User: The target is an HTH araC/xylS-type domain-containing protein from Aeromicrobium.

Target sequence: MTWIGMHLSDPDLSPPAVAAATGLSLRYLHRLFAETGVTVAGYIRSERLRHIKRDLENPHLRHRTIAAIGAQWGIPDPAHLSRLFRSAFGLSPRDVRHLA

Starting minibinder sequence: QSKSEIVKLIIDLVVILFEALIRKARKKGKKKKVKKLRKKRRKVIRAVRENAERMSPKELLKMARRMIKEAAA

Co-folded model of the target and the binder:
């Protein structure tokens, strides 16, 4: 389990929080990834959504609400989760769960 | 944050950086470069761990960047 992976449940995990934890400036952190096509913010969002999708597709977790699964992975606001999830996967969280 | 946790975070950043570079090389069909990048990733992670007690997080990442640039040259 990576450090970032261990902290995904904290909705305040963010590029400023990563910079603060390492003692780096936010500018230096952004510059480190500038030529790679990847950002720390994008990586965090991508990891959160990946775990949420996996859990929504898991029939053993059908008793858990979509909001509870989102909160577990650091996206506690259901409206925000729905927007990000649709942008990433083309379907709502509810649709993904029903198709599973 | 303990020193050990900070070092784990530094290693995470190195891994993310290398995964982006490896992805680009793989998309271009550069199999030899992918192999070199994976070998370099192991060397950089080892160097971060070996110097963790004596270097700050900024120093460790600066070292990692230099090692990546040397391989690209």

Model: All structures and effects described here come from computational predictions, not from measurements.

User: What does K58T, in the binder's third helix, do?

Model: It is predicted to be harmless, with no real gain. K58 rests against target L24, whereas the shorter threonine only grazes T22, G23 and L24. The lysine's contact therefore seems dispensable, and the starting design stays the best so far.

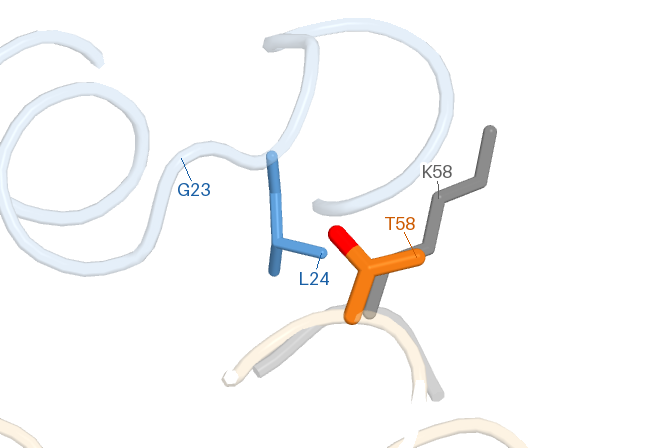
K58T beside target G23 and L24, with the old side chain in gray, the new one in orange and target residues in blue. The close-ups each come from a single predicted structure, whose polar contacts are dashed; the description keeps to bonds found in a majority of the models.

User: What about E5D, L17E, L61F and R65L together?

Model: The predicted effect is strongly negative. In the starting design, binder E5 lies against target W3, L17 against F33, L61 against L24 and L32, and R65 against L32, near the like-charged R31. The variant has no reliable placement on the target, so its contacts cannot be read. A charge beside F33 or extra bulk at position 61 could be responsible, but no substitution is isolated. None is kept.

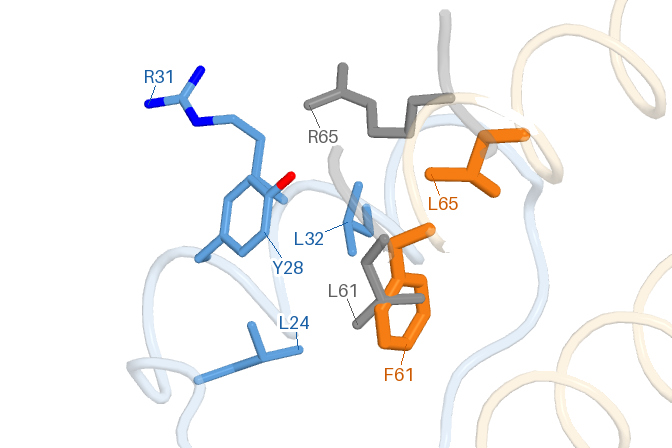
L61F and R65L with target L24, Y28, R31 and L32.

User: How does I16A, in the first helix, fare?

Model: It is predicted to be very harmful and is not adopted. I16 fits against the target's aromatic F33 and Y43, and with alanine there the model finds no convincing complex. This design probably depends on the hydrophobic contact that isoleucine supplies.

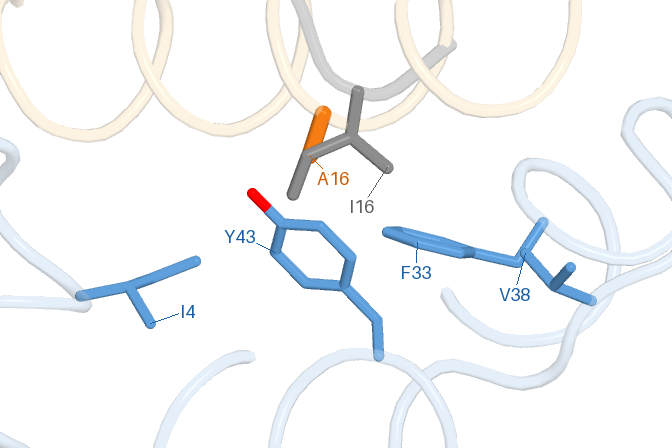
I16A with target I4, F33, V38 and Y43.

User: And P57L, in the third helix?

Model: Its predicted effect is negative, so proline stays. P57 sits against target T22, which the leucine hardly reaches. Binder L17 gains contact with target T36, but I10 loses T22, L13 loses L29 and K58 loses L24. The compact proline may help the neighboring side chains settle onto the target.

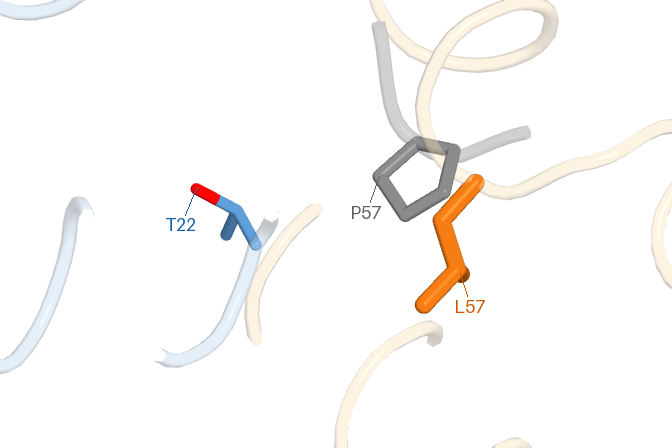
P57L with target T22.

User: What happens with L61I?

Model: The predicted effect is neutral. Like leucine, isoleucine meets target L24 and L32, and it adds T22, while binder I10 loses its own contact with T22. Either aliphatic shape appears to suit this hydrophobic patch, and the best design so far is unchanged.

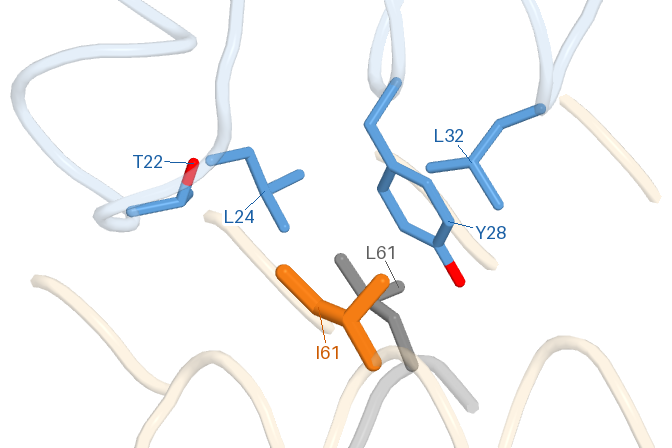
L61I with target T22, L24, Y28 and L32.

User: What does A20F, in the first helix, do?

Model: It is predicted to do considerable harm. A20 nestles against target T36 and V38, and the phenylalanine variant has no dependable docked position. A likely explanation is that a space suited to a methyl group cannot take a ring. Alanine is retained.

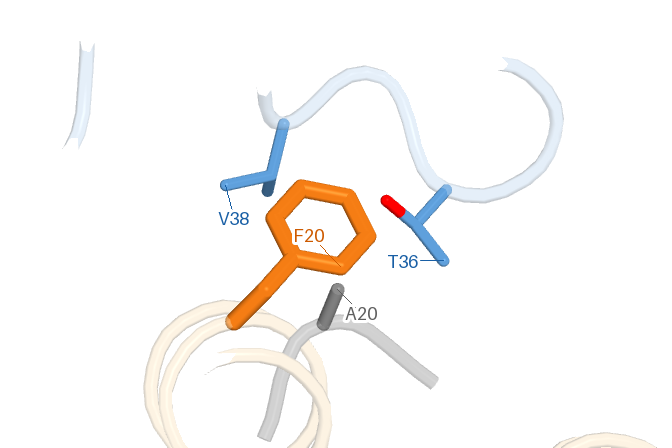
A20F with target T36 and V38.

User: How about combining L9Q, D12K, I16V and L17V?

Model: The predicted effect is large and negative, and the set is dropped. Binder L9 covers target W3, I4, V18 and T22, while D12 touches T2 and W3 and hydrogen-bonds to the backbone of W3 and I4. I16 and L17 both meet F33. No credible arrangement emerges for the variant. Lysine cannot accept hydrogen bonds as aspartate does, and the other substitutions reduce hydrophobic surface, but their individual shares are unknown.

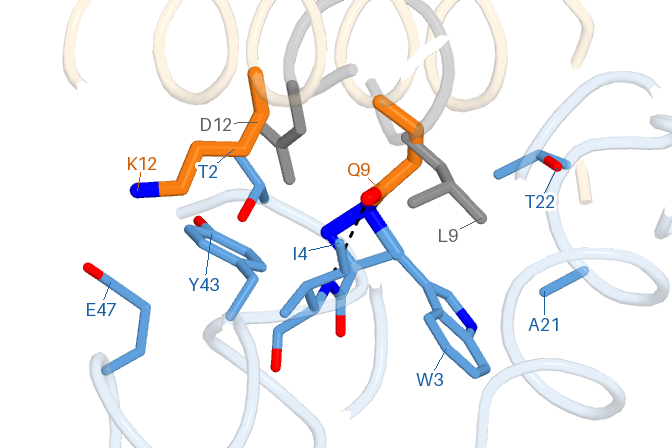
L9Q and D12K with target T2, W3, I4, A21, T22, Y43 and E47.

User: What about S2N, E5N, K8L and I11L, early in the first helix?

Model: The predicted effect is strongly positive, making this the best design so far. Binder S2 and I11 have no persistent target contact, whereas N2 reaches T22 and L11 reaches T2. E5 simply leans on target W3, but N5 also hydrogen-bonds to it and to the backbone of A21, and touches A21 and T22. K8 only brushes W3, while L8 lies against it and forms a hydrogen bond with it, backbone to backbone.

The binder also shifts. Its I6 gains target T22, L9 trades W3 for F33, and D12 adds a hydrogen bond to T2, while I10 loses T22 and L13 loses V18. A closer fit around the target's N-terminus plausibly explains the gain, though no single substitution can take the credit.

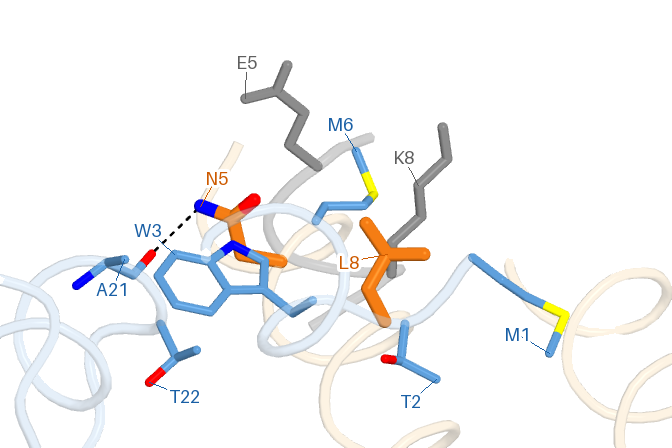
E5N and K8L with target M1, T2, W3, M6, A21 and T22.

User: With those carried forward, what does L17A do?

Model: It is predicted to be helpful, and it joins the best design so far. L17 now touches target T36, while alanine makes no lasting contact in this variant. The contacts do not explain the improvement, although less bulk might let the helix sit more comfortably.

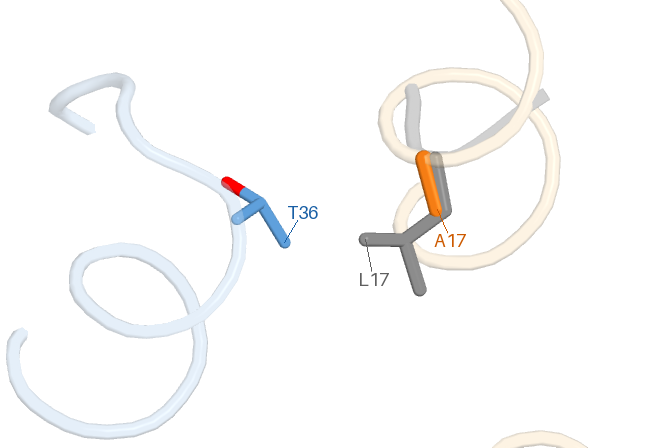
L17A with target T36.

User: And N2L, I6L, R49K and R54K together?

Model: They are predicted to be harmless but bring no advantage, so they are not kept. Both binder leucines preserve contact with target T22, with L2 adding G23 and L6 adding L24. In the second helix, K49 gives up the faint contact of R49 with target M1, and position 54 stays off the interface. Extra contact at this edge seems to count for little, at least in this combination.

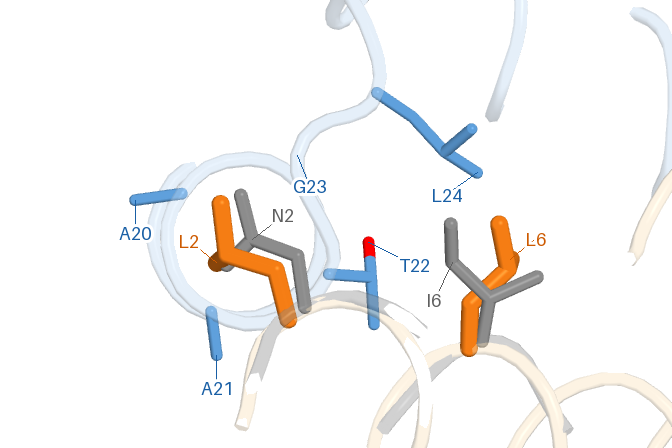
N2L and I6L with target A20, A21, T22, G23 and L24.

User: What does I16A do in the present design?

Model: Here the predicted effect is positive, and the variant becomes the best design so far. I16 contacts target F33, T36, V38 and Y43, and alanine keeps all but V38. Binder L9 gains L29, L13 gains T36 and V15 gains Y43, while N2 loosens from T22, N5 stops packing against A21 and L9 leaves I4.

The same substitution is very harmful in the starting design. With the shifted pose, the new contacts near target W3 and alanine at 17, the binder may no longer need isoleucine's bulk, and a smaller side chain may let its neighbors approach.

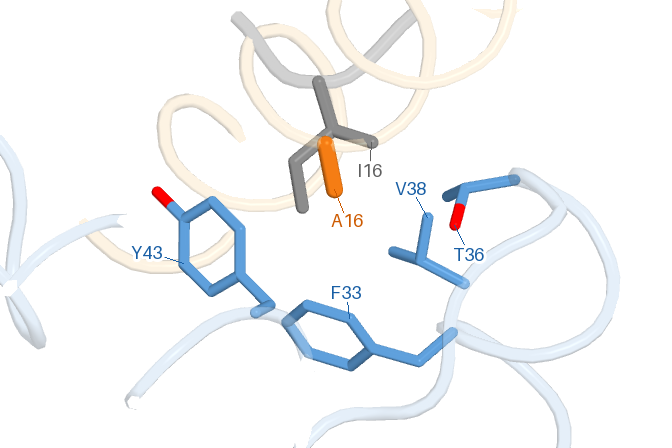
I16A with target F33, T36, V38 and Y43.

User: What does N2S do from there?

Model: Its predicted effect is neutral. Binder N2 by now only skims target A21, T22 and G23, and serine has no stable contact. The position appears to contribute little at this stage, and N2 stays.

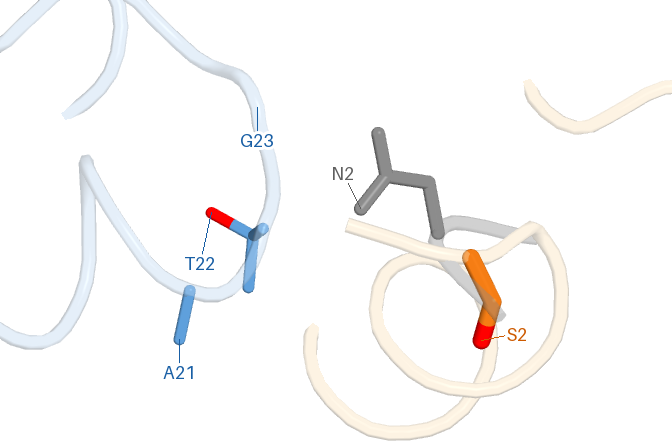
N2S with target A21, T22 and G23.

User: How does L13I fare?

Model: The swap is predicted to be harmless, leaving the best design so far as it is. Both side chains lie against target L32, F33 and T36. This largely hydrophobic surface seems to accept either branching pattern at the same size.

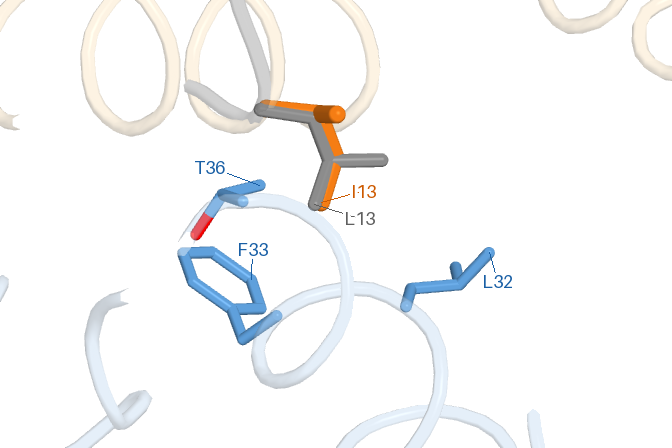
L13I with target L32, F33 and T36.

User: And A16E?

Model: The predicted effect is strongly negative, so alanine remains. Glutamate keeps target F33 and Y43 and exchanges T36 for V38, but it brings a negative charge close to target E47. Binder L8 also loses its backbone hydrogen bond with W3, L11 loses T2 and L13 loses T36. Charge repulsion and the cost of placing a carboxylate among hydrophobic groups probably unsettle the helix.

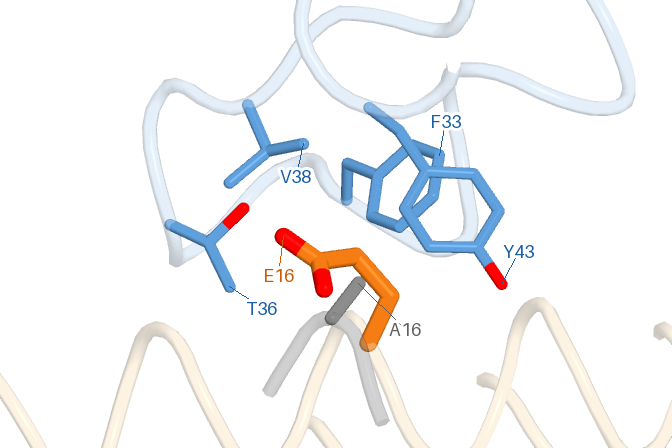
A16E with target F33, T36, V38 and Y43.

User: What about N2Q, D12E, L13Y and R65K together?

Model: This combination is predicted to be very harmful and is discarded. In the best design so far, binder D12 hydrogen-bonds to target T2 and Y43 and to the backbone of W3 and I4. L13 meets L32, F33 and T36, R65 forms a salt bridge with E35, and N2 is marginal. The variant cannot be placed with any confidence. A longer acid may miss the hydrogen-bond geometry, or tyrosine may crowd F33, but these possibilities are not separated.

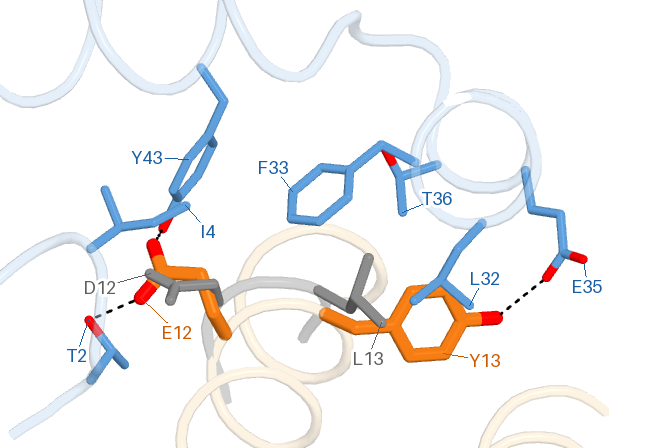
D12E and L13Y with target T2, I4, L32, F33, E35, T36 and Y43.

User: What does L11E do?

Model: It has a large negative predicted effect and is not kept. Glutamate still touches target T2, as leucine does, but binder L8 loses its backbone hydrogen bond with W3. A charge here may disturb how the target's N-terminus lies against the helix, though the contacts give only a partial explanation.

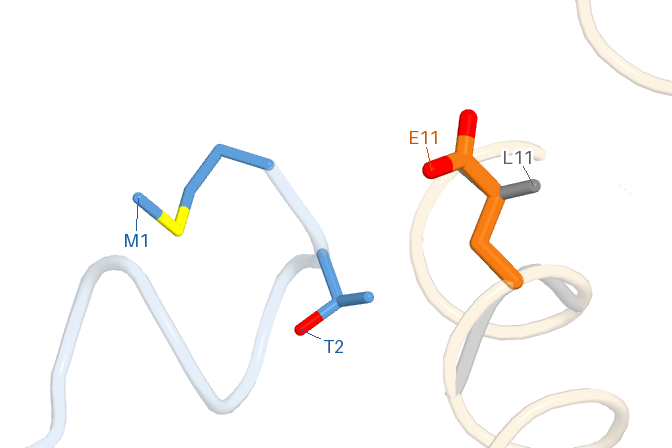
L11E with target M1 and T2.

User: Which design is best overall?

Model: It is the one carrying S2N, E5N, K8L, I11L, I16A and L17A. It is predicted to be far better than the start, with a confidently modelled interface.

Final sequence: QNKSNIVLLILDLVVAAFEALIRKARKKGKKKKVKKLRKKRRKVIRAVRENAERMSPKELLKMARRMIKEAAA

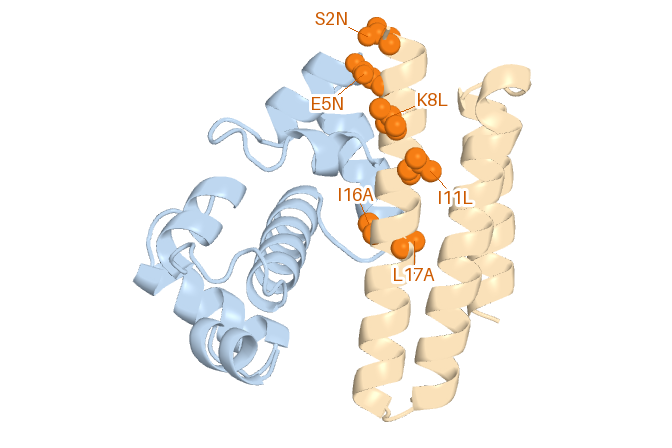
The whole final complex, with the target in pale blue, the binder in pale orange and side chains that differ from the start as orange spheres.

User: What does this target want from a binder?

Model: The predictions favor an interface carried mainly by the first helix, with hydrogen bonds near the target's N-terminus and hydrophobic packing around F33. Binder D12 offers a short acidic side chain to target T2, Y43 and the backbone of W3 and I4. Polar N5 bonds to W3 and the A21 backbone, while nonpolar L8 and L11 cover W3 and T2, although their benefit is seen only as part of a group.

Medium aliphatic side chains suit the hydrophobic face, with binder L9 on target T22, L29 and F33, leucine or isoleucine at 13 on L32, F33 and T36, and V15 on Y43. Further along, the predictions favor alanine at 16, 17 and 20, which in the final model meet the region around target T36 and G37. Alanine at 16 helps only after the earlier substitutions are in place. From the third helix, R65 pairs with target E35, while binder positions 2, 58 and 61 tolerate the alternatives tried.

The predictions disfavor glutamate at 11 or 16 and, in the starting pose, phenylalanine at 20 or leucine at 57. Replacing D12 also calls for caution, since both combinations that do so lose a reliable modelled complex.